# Replacements in a minibinder against a Streptomyces tetratricopeptide repeat protein

The target was a tetratricopeptide repeat protein from Streptomyces.

Target sequence: MRGRRPRRGPRERAGNAPHSGGRPQRTDLRLNAQGRHPEAEALAREALAAHRELDRFTVVLRLGLARSLNGQSRHEEALAEAERTDELHRGLPEEQRGPETGAIQLATATALLGLDRSTEARTHAETAHAACRAAFGPAHHRTSEARELLDRMQGA

Starting binder: MDIFDELVDLFEDMEEDNVDVDESDRNEIYELLKELVKSLSASKAMLHAKAFLRIMFAELKEKKEKK

Computed backbone of the complex, before any changes:
């Protein structure tokens, strides 16, 4: 009888074993960020497959997908997803939009910076900072992330 | 227990297994969970919440590891 836990963890990972890129990613779930980003990507894709509407929640899920791809340094894919997300977001009726403008621009800027497109990345990071500040205020963590990204690009 | 309480339980379970969440992140999470409950069936709200929370915790864990 295995210890139970409620559920336990049939996905009882090795816990401390290092993993190489040559192994199946999902069958050996690491606790570090490299293992969590592919897991987040898989969940986002599953949720998108179950959600056929093109609404605010589609924006949230596709934004999350773009973030997970950036976390894996798959920046061309992340940029494509962020651009599709922005198009959907701007196409929603105003009353259906959430406050995602800044986060979308952050994901775009992060992807562009990873692709060494710094001038374009700066433009998007400036937009992200303005949008996050307007939506959440100057102290919000997304506003701070946008400012930090700008600082890394020597725009301050 | 209503679906919102179930989503909060999901969040708190993930928080206990991951990094702690600051106040601004916590407020953002609760607002999204409220919108999910208002707009989606219980099963869809659960699926969306799982995806959102895993993405957020992956980012928080990465920031902690970069220290």
């Amino acid at each position: 009888m295995r210890g139970r836990r409620p559920r336990r963890g049939p996905r009882e990972r090795a816990g401390n074993a290092p993993h190489s890129g040559g192994r199946p990613q999902r069958t050996d779930l690491r606790l570090n960020a490299q293992g969590r980003h592919p897991e987040a990507e898989a969940l986002a894709r599953e949720a998108l497959a179950a959600h056929r509407e093109l609404d605010r929640f589609t924006v949230v899920l596709r934004l999350g997908l773009a973030r997970s791809l950036n976390g894996q340094s798959r920046h061309e894919e992340a940029l494509a997803e962020a651009e599709r997300t922005d198009e959907l977001h701007r196409g929603l009726p105003e009353e259906q939009r959430g406050p995602e403008t800044g986060a979308i621009q952050l994901a775009t800027a992060t992807a562009l910076l990873g692709l060494d497109r710094s001038t374009e990345a700066r433009t998007h990071a400036e937009t992200a900072h303005a949008a996050c500040r307007a939506a959440f205020g100057p102290a919000h963590h997304r506003t701070s992330e946008a400012r930090e990204l700008l600082d890394r690009m020597q725009g301050a | 227990m209503d679906i919102f309480d179930e989503l909060v339980d999901l969040f708190e379970d993930m928080e206990e297994d991951n990094v702690d969440v600051d106040e601004s992140d916590r407020n953002e999470i609760y607002e999204l969970l409220k919108e999910l409950v208002k707009s989606l069936s219980a099963s869809k709200a659960m699926l969306h919440a799982k995806a959102f929370l895993r993405i957020m915790f992956a980012e928080l864990k990465e920031k902690k590891e970069k220290k």

Every structure and outcome here came from a computer prediction of the interface, with nothing measured at the bench.

## H48K

Lysine replaced H48 on binder helix 3, whose ring hydrogen-bonded to target H51 and lay against H51 and L61. The result was a large predicted loss against the starting design, which remained the baseline. The mutant could not be placed reliably on the target. A flexible, charged chain was probably a poor substitute for the compact ring.

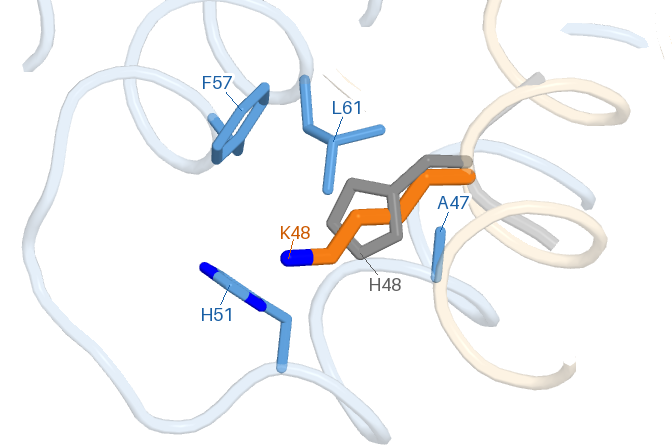
H48K on the earlier pose, with the old side chain gray, the new one orange, and target A47, H51, F57 and L61 blue. Only one of the repeated predictions is pictured each time, with dashes for its possible hydrogen bonds; some don't hold up in repeat predictions, and the text doesn't count them.

## I55V

Binder I55, also on helix 3, sat against target A40, G64 and R67. Shortening it to valine was predicted to destabilize the complex severely, so isoleucine stayed. No dependable binding geometry emerged. Alanine and glycine offer little side chain to meet, so the binder may have needed isoleucine's full reach.

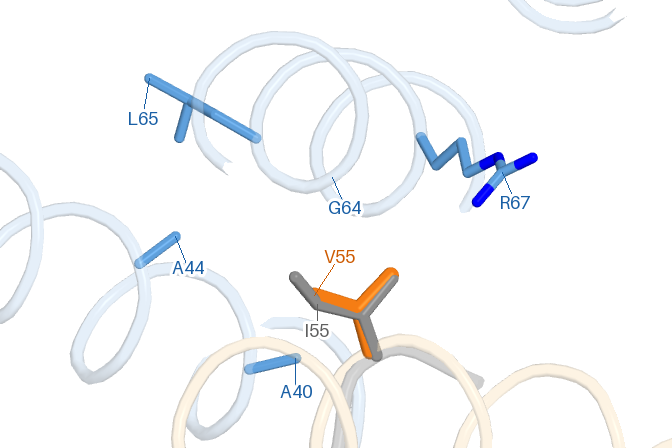
I55V on the earlier pose, facing target A40, G64 and R67.

## H48G

Glycine at binder position 48 removed the side chain that touched target H51 and L61. This mutant was a far poorer predicted binder and was dropped. As with lysine, its placement was uncertain, suggesting that losing the ring mattered even without added charge. Glycine may also have loosened the helix.

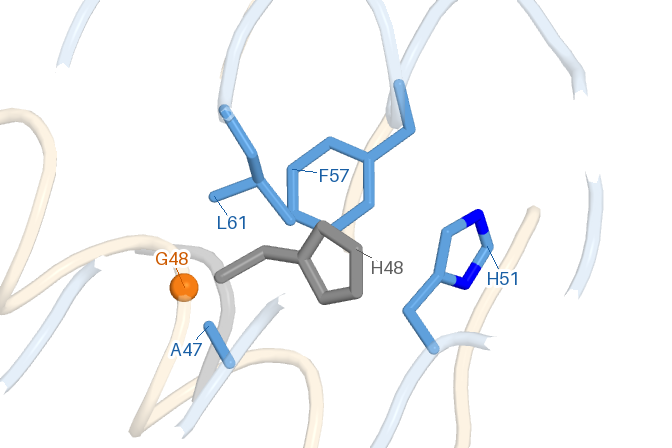
H48G near target A47, H51, F57 and L61.

## E28Y

On binder helix 2, E28 only grazed target H140. Its replacement by tyrosine gave a predicted gain and became the baseline. The ring rested on target P99, and the tyrosine hydrogen-bonded to E100, plausibly anchoring a position that had contributed little. Elsewhere, binder S24 gained a hydrogen bond to target H140, while binder H48 lost its bond to target H51, which was apparently dispensable.

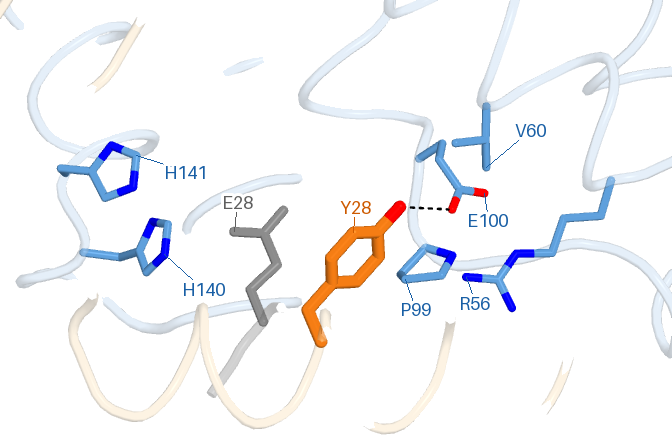
E28Y with target P99, E100 and H140.

## L10E/S24A/E35F

In the binder, L10 on helix 1 had no persistent target contact, S24 hydrogen-bonded to target H140, and E35 lay against target F57. Together, the replacements had a strongly negative predicted effect and were discarded. The binder shifted, with A24 touching target H140 and F35 meeting target R56 and F57, while its L47 left target E46 and A47. A charge at position 10 might have disturbed the binder's own core, but no single replacement could be blamed.

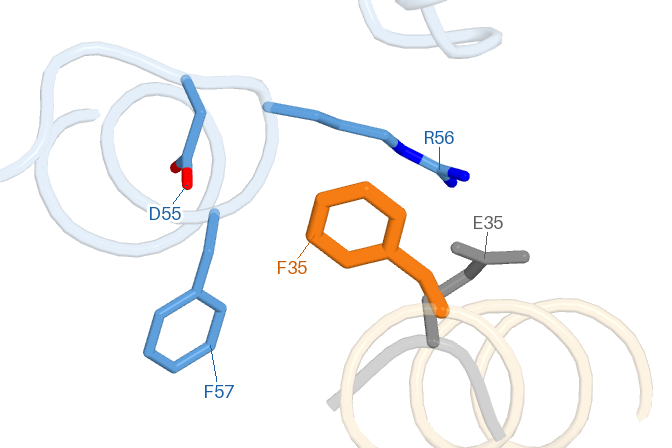
E35F of the triple mutant beside target D55, R56 and F57.

## E35F

Phenylalanine was next tried alone in place of binder E35, next to target F57. It produced a predicted loss, milder than the triple mutant's, and the baseline held. The ring touched target D55, R56 and F57, but binder S39, K44 and L47 each lost a contact. Accommodating its bulk seemingly cost more than the added packing returned.

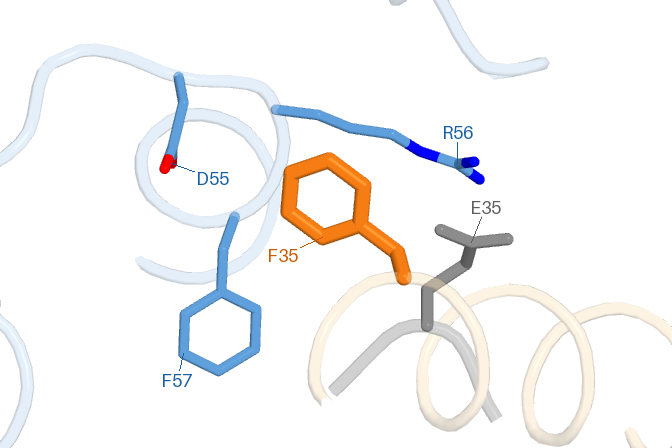
E35F alone, with target D55, R56 and F57.

## S24L/Y28E/E59W

Binder S24 bonded to target H140, binder Y28 engaged target P99 and E100, and binder E59 formed salt bridges with target R67 and R142. Replacing all three was predicted to destabilize the complex greatly, and none was kept. The new leucine touched target A139, the glutamate bonded to H140, and the tryptophan lay on R67 without either salt bridge. Surrendering both the tyrosine and the charge pairing probably contributed.

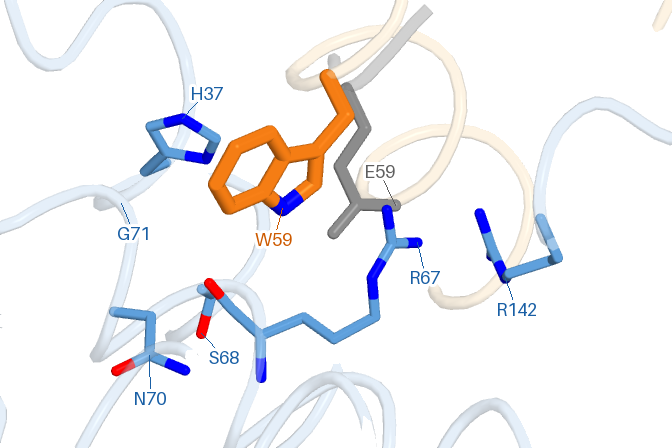
E59W among target H37, R67 and R142.

## D22E/D25N/I55D

Binder D22, in a loop, skimmed target H140 and H141, while binder D25 hydrogen-bonded to both. They were replaced along with I55, which covered target A40, G64 and R67. A large predicted loss left the baseline unchanged. There was no reliable complex to inspect, but given the valine result, a short, charged aspartate at position 55 was a likely cause.

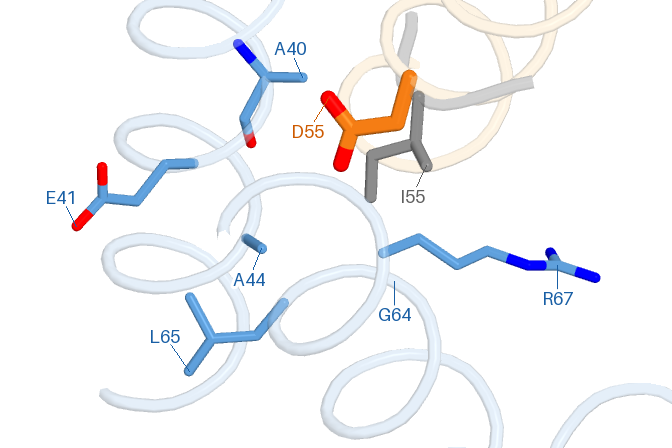
I55D on the earlier pose, near target A40, E41, G64 and R67.

## L40I/L47R/E62K

The binder's loop residue L40 brushed target H51 and F57, its L47 leaned on target E46 and A47, and its E62 hydrogen-bonded to target H37. The mutant was a much poorer predicted binder and was set aside. It found no convincing placement. Extra positive charge may have suited this arginine-rich surface badly, though the replacements were not separated.

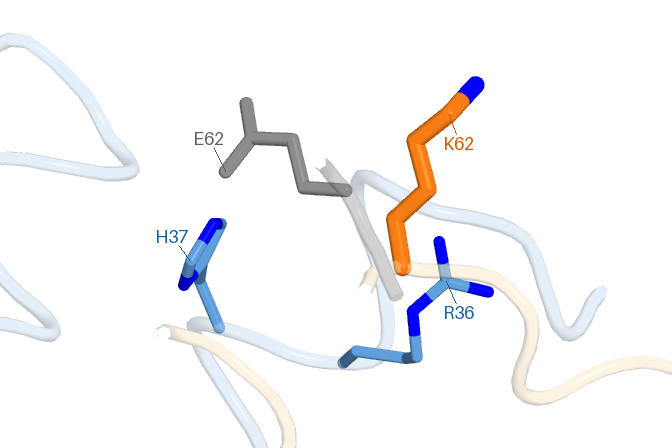
E62K on the earlier pose, beside target R36 and H37.

## S24A/L32V/A58I

Binder S24 bonded to target H140, binder L32 touched target F57 and V60, and binder A58 reached only target R36. This combination was predicted to stabilize the complex, and all three replacements entered the baseline. In a shifted pose, the alanine met target F136, the valine kept F57, and the isoleucine spread across R36, E39 and A40. Binder Y28 also reached target F136. Broader nonpolar packing plausibly helped, although the credit could not be divided.

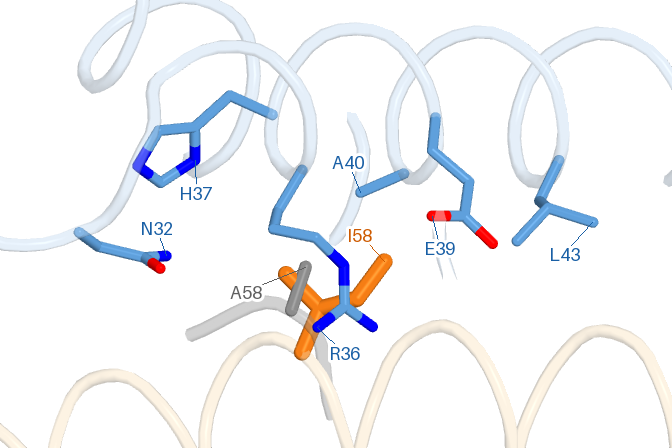
A58I against target R36, E39 and A40.

## Y28I

Binder Y28 now nestled against target P99, E100 and F136, still hydrogen-bonding to E100. With isoleucine there, the predicted effect was negative, so tyrosine was retained. The binder adopted a different pose in which I28 scarcely reached target H140. Hydrophobicity alone seemed insufficient without tyrosine's long ring and hydroxyl.

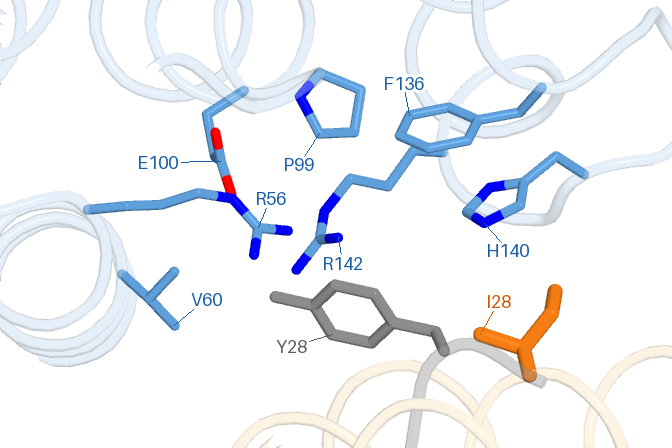
Y28I with target P99, E100, F136 and H140.

## E16K

This replacement reversed the charge of E16 on binder helix 1, which lightly touched target R8. Predicted binding was essentially unchanged, and the baseline stood. The lysine found no lasting partner, consistent with a peripheral position. As the pose shifted, binder E62 traded a salt bridge with target R67 for a hydrogen bond to H37.

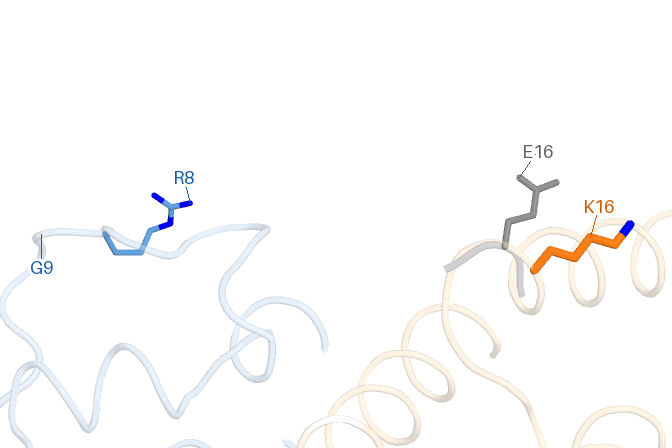
E16K near target R8 and G9.

## K61A

Binder K61 on helix 3 held its positive charge close to target R36. Alanine made no appreciable predicted difference and was not adopted. It removed the like-charge pairing but made no stable contact, and binder K66 lost a salt bridge to target E148. Either the repulsion was mild or the two effects may have cancelled.

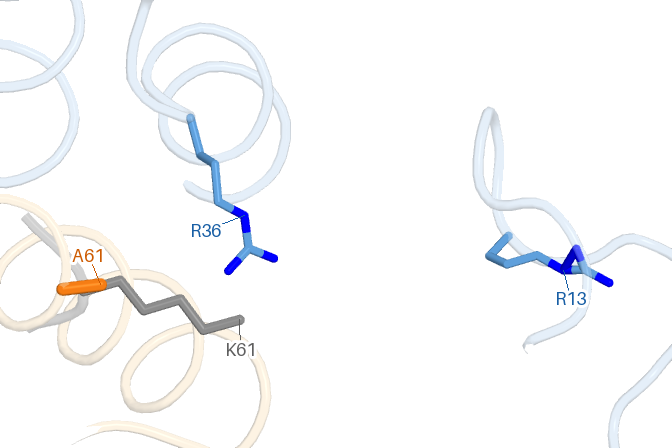
K61A with target R13 and R36.

## D13E

Binder D13 on helix 1 had no regular partner on the target. Lengthening it to glutamate was predicted to be neutral, and aspartate stayed. The pose moved, but E13 remained unengaged, as might be expected of a conservative replacement outside the interface.

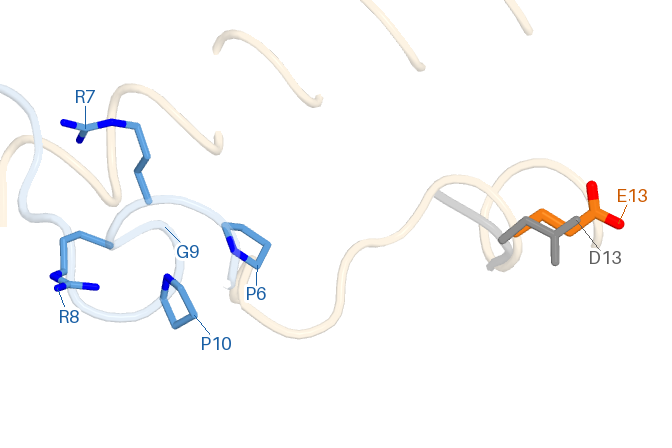
D13E near target R7, R8 and G9.

## E31I

On binder helix 2, E31 made only glancing contact with target R56. Isoleucine brought a predicted loss and was not carried forward. It touched R56 just as lightly, while the binder shifted, its A24 moving from target F136 to H140 and its E62 losing the salt bridge to target R67. The local contacts did not explain the result.

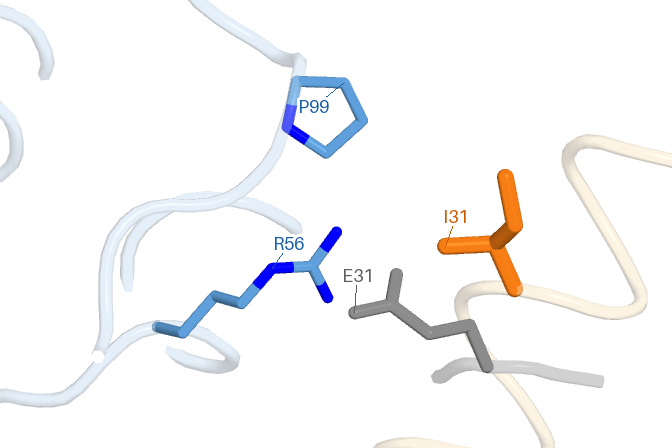
E31I beside target R56 and P99.

## L36F/F52I/E65D

Binder L36 and F52 both pressed on target F57, with F52 also meeting target V60, while binder E65 grazed target A33. The predicted loss was large, and the baseline was kept. In the shifted complex, the new phenylalanine retained target F57, the isoleucine lay on V60 and L61, and the aspartate had no consistent partner. Binder V32 also left target F57. Redistributing bulk around that ring may have spoiled the fit.

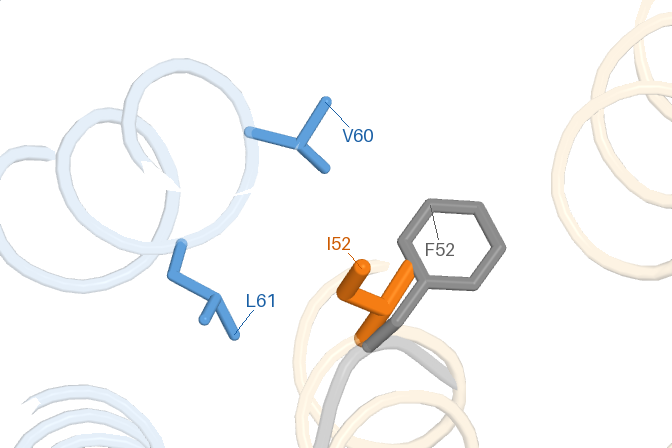
F52I with target V60 and L61, the old binder overlaid on the new pose.

## K63A

Near the end of binder helix 3, K63 rested against target H141. The alanine mutant was a better predicted binder and became the baseline. It kept the H141 contact, and a shift let binder E35 form a salt bridge with target R56 and binder E62 hydrogen-bond to target H37. Removing a long, positive side chain perhaps allowed the helices to settle more favorably.

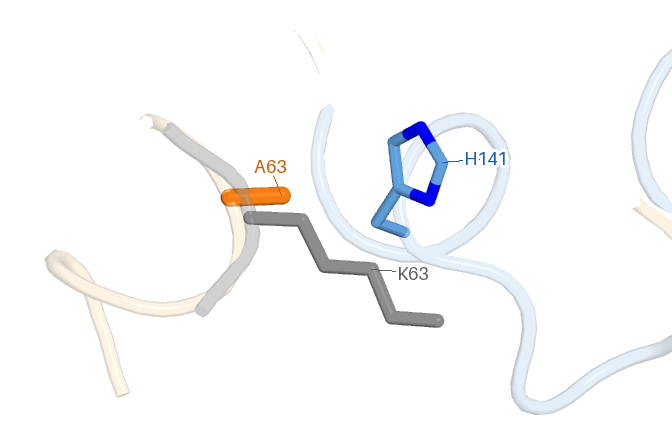
K63A against target H141.

## R54M

Binder R54 on helix 3 formed a salt bridge with target E39 and lay along L43. Methionine was predicted to destabilize the complex, so arginine remained. The new side chain touched target R36, A40 and L43, but the pose shifted, separating binder A24 from target F136 and binder V32 from target F57. Nonpolar contact apparently could not replace a charge pair that may have held the binder in register.

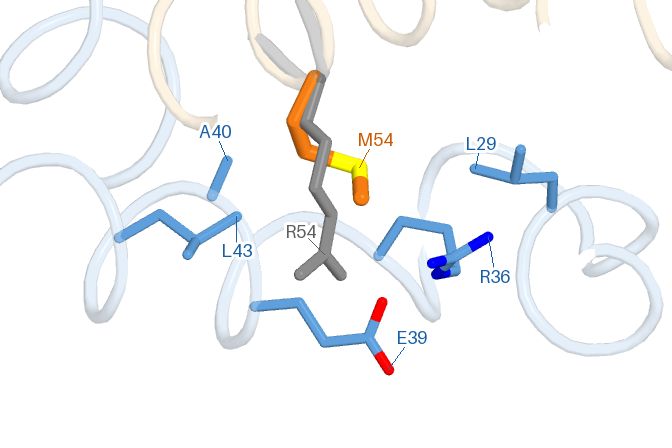
R54M with target R36, E39, A40 and L43, the old binder overlaid on the new pose.

## L36F/H48L/M56E

Binder L36 touched target F57, binder H48 fitted among target A47, A50, H51 and F57, and binder M56 hardly reached target R142. The combined predicted effect was negative, and the mutant was dropped. The phenylalanine kept target F57 and the glutamate gained a salt bridge with R142, but the leucine held only A47 and H51. The binder shifted, and its A24, V32 and E35 lost their respective contacts with target F136, F57 and R56. Those losses probably outweighed the new charge pair.

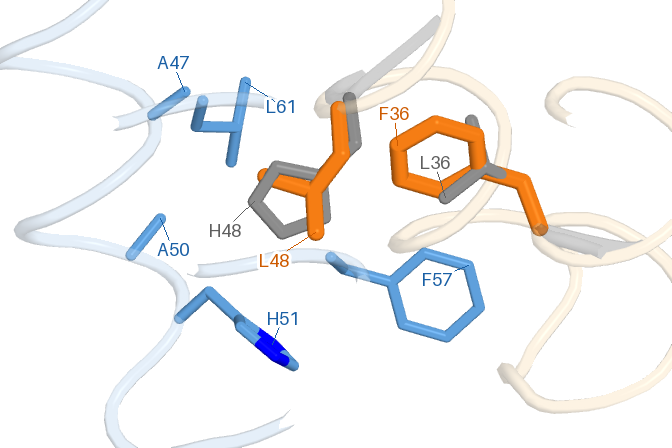
H48L and L36F with target A47, A50, H51 and F57, the old binder overlaid on the new pose.

## The final design: S24A/E28Y/L32V/A58I/K63A

The best design was the baseline reached with K63A, a far better predicted binder than the start, with a confidently modelled interface.

Final binder: MDIFDELVDLFEDMEEDNVDVDEADRNYIYEVLKELVKSLSASKAMLHAKAFLRIMFIELKEAKEKK

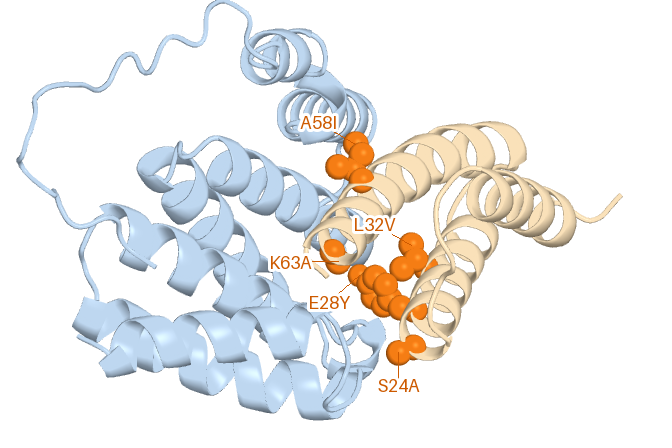
The whole final complex, with the target pale blue, the binder pale orange and the replaced side chains as orange spheres.

## What this target wants from a binder

The predictions favored an interface carried by binder helices 2 and 3. On helix 2, the clearest preference was tyrosine at 28, against target P99, E100 and F136. Nearby, binder A24 met target F136 and binder D25 bonded to target H140. Aliphatic side chains at 32 and 36, together with binder F52, surrounded target F57.

On helix 3, the predictions favored histidine at 48, isoleucine at 55 and alanine at 63. Isoleucine at 58 also fitted, though, like A24 and V32, it gained only as part of a group. Polar partners completed the site: binder E35 with target R56, binder R54 with target E39, binder E59 with target R67 and R142, and binder E62 with target H37.

The predictions argued against shortening binder I55, removing the rings at 28 or 48, and making E31, E35 or R54 hydrophobic. Both mutants containing L36F also lost ground. Extra local packing was not enough when it displaced contacts elsewhere along the helices.